Side-chain swaps in a nanobody against Immunity protein 50

The target was Immunity protein 50 of a polymorphic toxin system from Actinomycetes.

Target sequence, possibly one domain of the protein: MKFIEIEEIDGGYFLDPRKYLQELKLIGPDLPPGARRFAQDADHYDFAASKCVKDLTLSSVSISGGNGSLSAEVEFAPNKFKHESGLSVRYWGLVNLMVEVSPEAGGSGVRSETVRLGDVQLDEILPHESGCAHEIAFTGGVIRIVSADLVAEWRLAGE

Starting nanobody, numbered sequentially rather than by an antibody scheme: EVQLVESGGGLVQAGGSLRLSCAASGFTVSKYVMGWYRQAPGKQRVVVASIDVEGITGYSNSVKGRFTISRDNAKNTVYLQMNSLKPEDTAVYYCAKGRGNLISFGESDYDYWGQGTQVTVSS

Predicted complex (target, then binder):
Amino acid sequence: MKFIEIEEIDGGYFLDPRKYLQELKLIGPDLPPGARRFAQDADHYDFAASKCVKDLTLSSVSISGGNGSLSAEVEFAPNKFKHESGLSVRYWGLVNLMVEVSPEAGGSGVRSETVRLGDVQLDEILPHESGCAHEIAFTGGVIRIVSADLVAEWRLAGE
Amino acid sequence: EVQLVESGGGLVQAGGSLRLSCAASGFTVSKYVMGWYRQAPGKQRVVVASIDVEGITGYSNSVKGRFTISRDNAKNTVYLQMNSLKPEDTAVYYCAKGRGNLISFGESDYDYWGQGTQVTVSS
Repeated sequence: MKFIEIEEIDGGYFLDPRKYLQELKLIGPDLPPGARRFAQDADHYDFAASKCVKDLTLSSVSISGGNGSLSAEVEFAPNKFKHESGLSVRYWGLVNLMVEVSPEAGGSGVRSETVRLGDVQLDEILPHESGCAHEIAFTGGVIRIVSADLVAEWRLAGE
Repeated sequence: EVQLVESGGGLVQAGGSLRLSCAASGFTVSKYVMGWYRQAPGKQRVVVASIDVEGITGYSNSVKGRFTISRDNAKNTVYLQMNSLKPEDTAVYYCAKGRGNLISFGESDYDYWGQGTQVTVSS
């Protein structure tokens, strides 16, 4: 994260999106239209709102190379007590995609012997010379995508 | 030596109220997200409410408008005020300490749990 502050404290963490939110007012015009719409949605950083990415879990990542261009779709499952639906994010003009799972996934030993990506914490969308860069922090890892643009769609669970 | 001790559970008739308390030791409640979870017999433990370090609160849809999470920093204690109770609210209620500062409905954000207090709502 470039502007979102992530600080490790005494077996925990501190997540602060406020510096990014201030920067977003300045860089928003430089974002591609889909990324801009998603990043600037009023609920996106309202951590109690149903259309906030925090607490989603990863369902799948798919990549397709049709017509010689590379695209990705990242699907998120809802937290059924917060979200009204899951989230699908489609990226086109894909330049980079990275999924990284931390050995400390899910906490420093209160979780059993399984390593997991966990729940979405925060994301950051920045302008990039190829379009936009999307970094998604999880409790146990990170996903980073560089693409020409993206579109995010909240979809009802079970549809 | 993190400890969370829930109290205030009991038997109550539908439509009644209860206030649960969670006395914390070994950490400062205002530095971490805190939550209430509940588990009915044979069911998964599920989130009820969360309060962040700045006092912003969030609730599951099933309890919105009826339950209120709050915190008394001087007593290092978190509360759950439960009003308009329904038989469906019958469960063991758990207080949980999170690892982070933000409201969380994800169980993976919570690393310490109390022993629970039973709430039984009769019709």

All structures and outcomes here were predicted rather than measured, and real binding may differ.

In the first round, the binder swap Leu102Met came out behind the starting design in the prediction. Leu102, in the CDR3 loop, had rested against the target's Leu15, Phe47 and Lys54, whereas the methionine variant could not be placed reliably. Both side chains are hydrophobic, so the site may prefer leucine's compact, branched shape to a longer, more flexible chain.

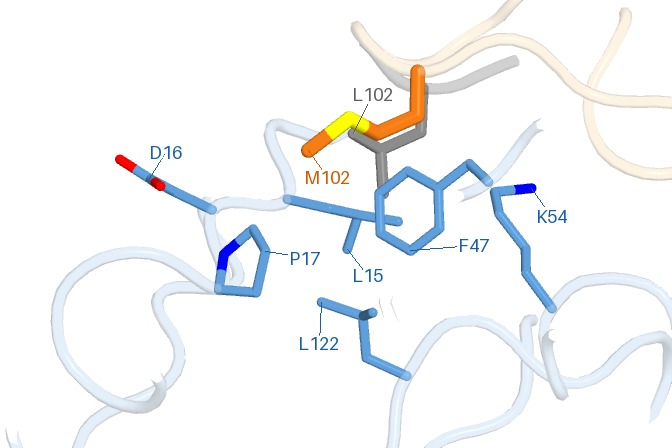
Leu102Met near target Leu15, Phe47, Lys54 and Leu122, with the old side chain gray, the new one orange and target residues blue. Throughout, dashed lines are the polar contacts of just the one model drawn; the description keeps to bonds found in a majority of the models.

Round two combined Ile103Val and Ser108Ile in CDR3 and was far inferior to the start by the score. Ile103 had only grazed the target, while Ser108 had hydrogen-bonded to target Asp119 and Thr139. The variant had no dependable binding mode. Losing the serine hydroxyl is a plausible cause, but the effects of the two swaps were not separated.

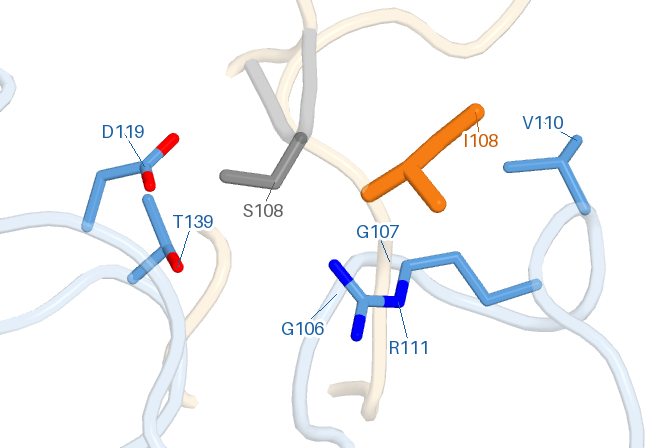
Ser108Ile, laid onto the earlier design's pose, near target Arg111, Asp119 and Thr139.

Round three paired Gly100Ser with Asn101Gly, both in CDR3, and was predicted to bind much more weakly. Gly100 had lightly brushed target Tyr13. Asn101 had lain against target Phe14 and Leu15 and hydrogen-bonded to the Leu15 backbone. Glycine has no side chain to do this, which might explain why no convincing complex emerged, although this round alone could not assign the blame.

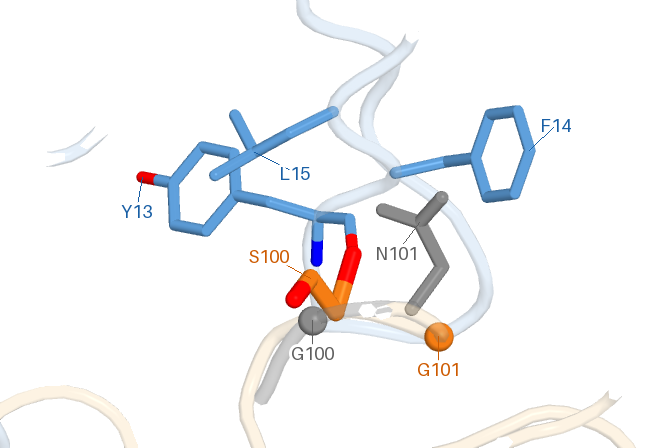
Gly100Ser and Asn101Gly beside target Tyr13, Phe14 and Leu15.

In round four, Glu54Asp in CDR2 and Asn101Val together came out far behind. The binder's Glu54 had made no consistent contact, so suspicion fell on position 101, where valine lacks the amide that suits an exposed target backbone. With two swaps and an uncertain pose, this remained an inference, and the start stayed the running best.

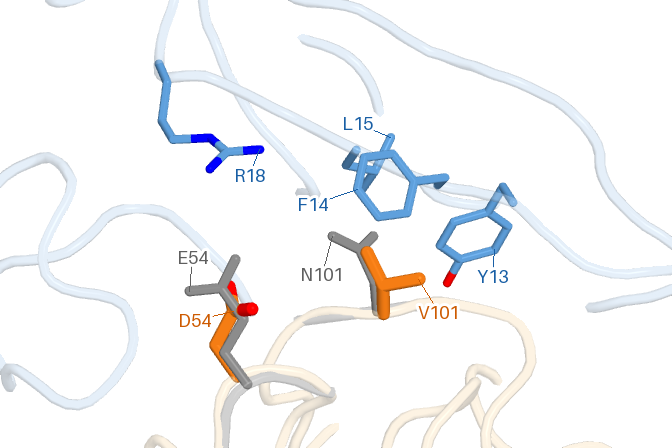
Glu54Asp and Asn101Val, laid onto the earlier design's pose, with target Tyr13, Phe14, Leu15 and Arg18.

Round five tried Arg99Tyr in CDR3, which scored about level with the start and was not kept. Like arginine, tyrosine lay against target Tyr13 and joined it through a backbone-to-backbone hydrogen bond. Contact with target Gly107 disappeared. Elsewhere, binder Ser108 lost its bond to target Thr139, while binder Asp109 no longer sat close to the like-charged target Asp119, so a loss and a relief may have offset each other.

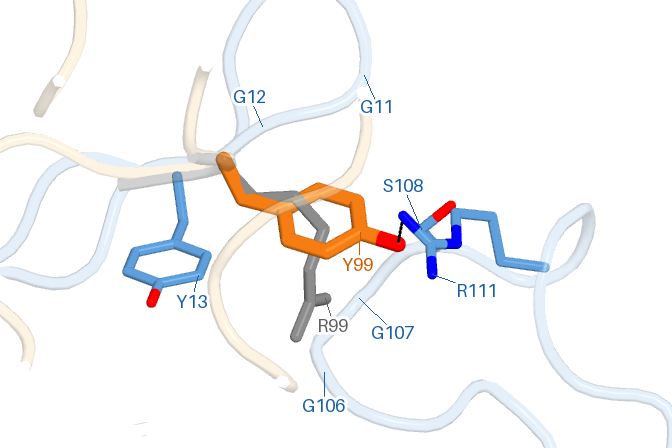
Arg99Tyr near target Gly12, Tyr13, Gly107 and Arg111.

Arg99Gln, in round six, was predicted to be harmless but offered no clear gain, so arginine stayed. Glutamine preserved the backbone bond and packing with target Tyr13 and touched target Gly106 in place of Gly107. A bond between main chains needs no particular side chain, which probably accounts for the tolerance.

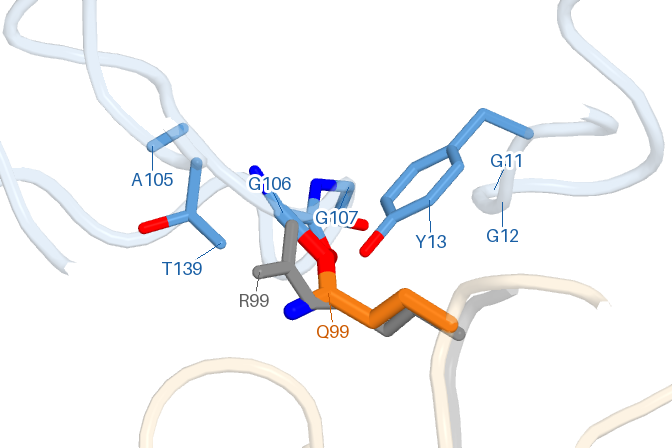
Arg99Gln near target Tyr13, Gly106 and Gly107.

Round seven made the CDR3 swap Ile103Leu, which was superior by the score and became the running best. Isoleucine had only skimmed target Ala48, Lys54 and Asp55, but leucine settled against Phe47 and Ala48. The two side chains are the same size, and moving the branch one carbon farther from the backbone apparently gave a better fit to this nonpolar patch.

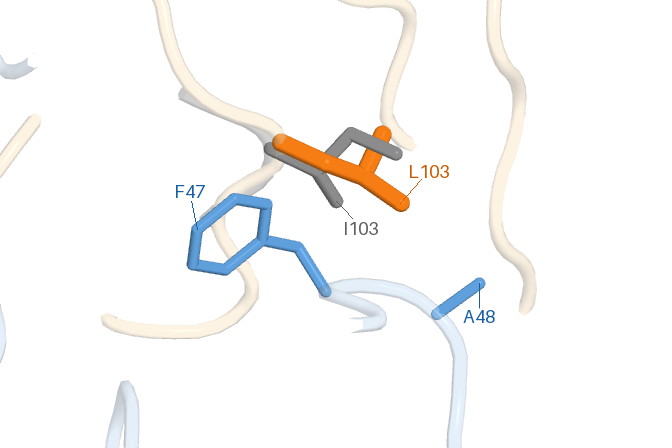
Ile103Leu beside target Phe47 and Ala48.

In round eight, the neighboring swap Ser104Val was predicted to be very harmful. Ser104 made only slight contact with target Lys54 and Asp55 in the running best, although it had hydrogen-bonded to Asp55 in the start. The valine variant could not be positioned with confidence. A branched, nonpolar group may sit poorly beside these charges, though such light contacts do not fully explain so large a loss.

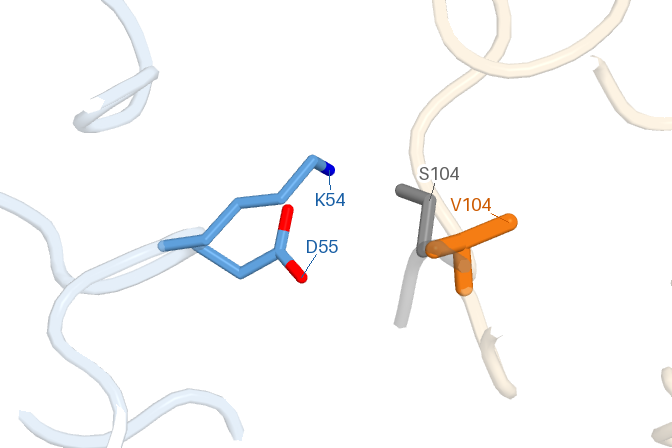
Ser104Val beside target Lys54 and Asp55.

Round nine tested Asn101Ile, which fell far behind the running best in the prediction. Asparagine had packed against target Phe14 and bonded to the Leu15 backbone, and with isoleucine no reliable pose remained. Hydrophobic bulk seemed unable to replace that hydrogen bond, even next to two hydrophobic residues.

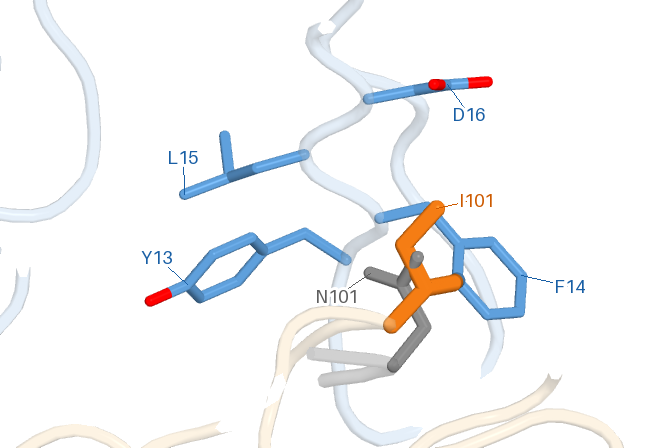
Asn101Ile near target Tyr13, Phe14, Leu15 and Asp16.

Round ten brought Phe105Gln and Asp109Thr into CDR3, and the pair was greatly inferior by the score. Phe105 had leaned on target Lys82 while its backbone bonded to Asp55 and Asn79. Asp109 had formed a salt bridge with target Lys54 and hydrogen bonds with Tyr13 and Gln121, despite lying near the like-charged Asp55. The variant, whose placement was uncertain, lacked both an aromatic ring and a charge, and either loss could have mattered.

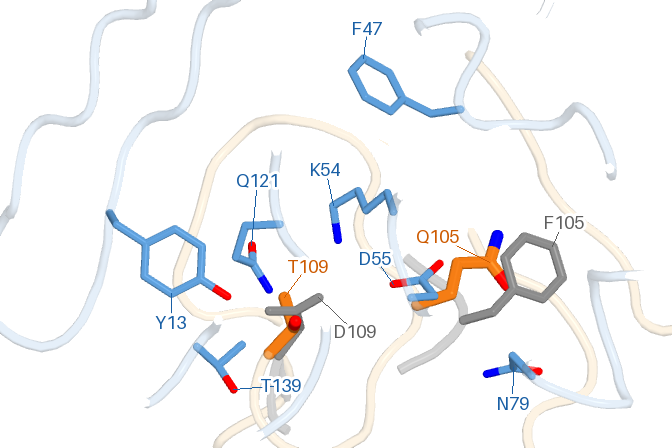
Phe105Gln and Asp109Thr, laid onto the earlier design's pose, with target Tyr13, Lys54, Asp55, Asn79 and Gln121.

In round eleven, the variant with Asn101Gly as its only new swap was predicted to bind far more weakly. The contacts with target Phe14 and the Leu15 backbone gave way to an ill-defined complex. Removing this side chain was damaging by itself, which suggests that it could also have accounted for round three.

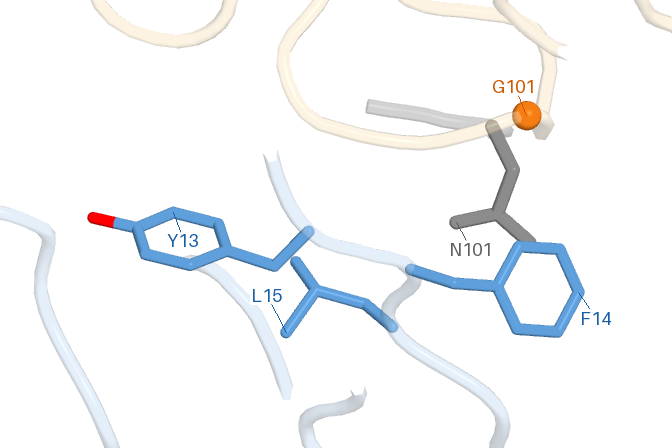
Asn101Gly beside target Tyr13, Phe14 and Leu15.

Arg99Asn, in round twelve, left the score essentially unchanged and was not carried forward. Asparagine retained the backbone bond and packing with target Tyr13 and added a further hydrogen bond to that residue. The addition brought no evident benefit, perhaps because polar groups must give up bonds to water to pair with each other.

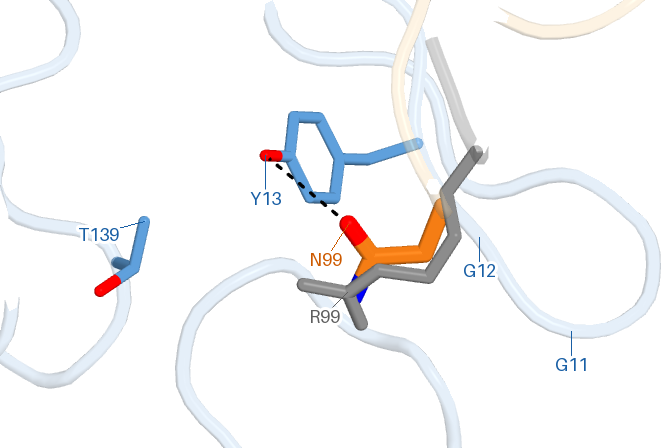
Arg99Asn near target Gly11, Gly12, Tyr13 and Thr139.

Round thirteen introduced Gly58Leu in CDR2, which was predicted to be helpful and joined Leu103 in the running best. Glycine had made no lasting contact, whereas leucine reached target Ala48 and Lys82. It probably extended the nonpolar interface, since both an alanine methyl group and the hydrocarbon stem of lysine suit leucine. Elsewhere, binder Tyr32 gained a hydrogen bond to the backbone of target Ile9.

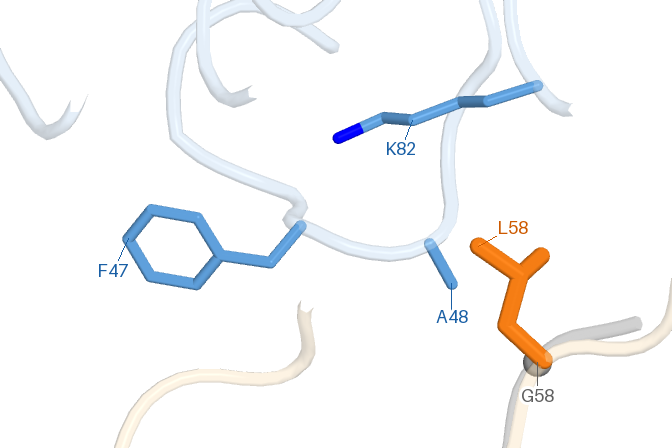
Gly58Leu near target Phe47, Ala48 and Lys82.

Round fourteen combined Tyr32Phe in CDR1 with Gly100Ser in CDR3. The pair came out ahead in the prediction, and both were kept. Position 32 exchanged its hydrogen bond for packing against target Ile9, Gly11 and Gly12. Ser100 rested on target Leu15, where glycine had merely brushed Tyr13. The binder also gained hydrogen bonds from Lys97 to the target's Gly11 backbone and from the Glu107 backbone to target Asp119, and its Tyr112 met target Gly107. The loops may have seated more closely, but neither swap could be credited alone.

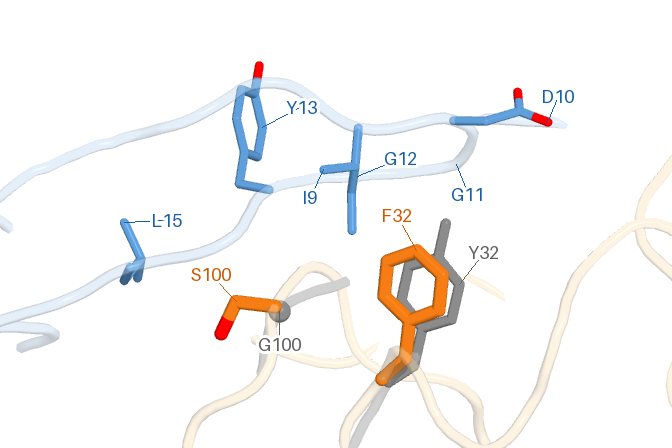
Tyr32Phe and Gly100Ser with target Ile9, Gly11, Gly12, Tyr13 and Leu15.

Round fifteen applied Asn101Gly to this new running best, and the result was far inferior by the score. Asn101 had again packed against target Phe14 and Leu15 and bonded to the Leu15 backbone, and without it no trustworthy pose was found. The contacts gained elsewhere apparently could not compensate.

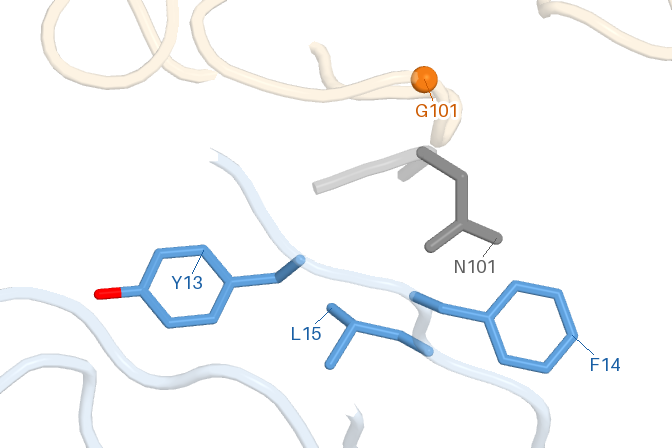
Asn101Gly with target Tyr13, Phe14 and Leu15.

The best design overall came from round fourteen and carried Tyr32Phe, Gly58Leu, Gly100Ser and Ile103Leu. It ranked far ahead of the start, and its interface was predicted with moderate confidence.

Final sequence: EVQLVESGGGLVQAGGSLRLSCAASGFTVSKFVMGWYRQAPGKQRVVVASIDVEGITLYSNSVKGRFTISRDNAKNTVYLQMNSLKPEDTAVYYCAKGRSNLLSFGESDYDYWGQGTQVTVSS

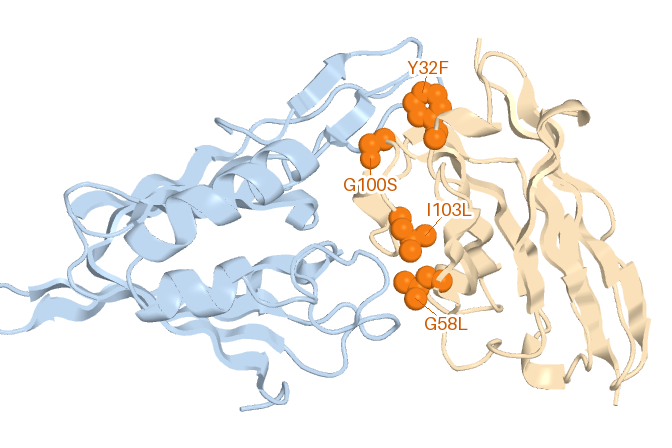
The whole final complex, with the target pale blue, the binder pale orange and the side chains that differ from the start as orange spheres.

For this target, the predictions favored an interface carried mainly by CDR3. The clearest preference was for binder Asn101, whose small amide reached the target's Leu15 backbone. Leucine was favored at binder position 102, against target Leu15, Phe47, Lys54 and Leu122, and at 103, against Phe47 and Ala48. The binder's aromatic Phe105 covered target Phe81 and Lys82. Its small hydroxyl residues met acidic groups, Ser104 at target Asp55 and Ser108 at target Asp119, while its Asp109 paired with target Lys54. Positions 105, 108 and 109 were changed only in double swaps, so their individual needs are less certain.

Around that core, the predictions favored leucine at binder position 58 and the combination of Phe32 with Ser100. The framework residues Val46, Val47 and Ser60 touched target Phe81 but were never varied. Binder position 99 kept its backbone bond to target Tyr13 with every side chain tried. The changes to avoid were glycine or a branched hydrophobic residue at 101, methionine at 102, valine at 104, and the pairs Ile103Val with Ser108Ile and Phe105Gln with Asp109Thr. Added hydrophobic contact was predicted to help where the binder had scarcely reached a nonpolar patch, provided that the polar core of CDR3 stayed intact.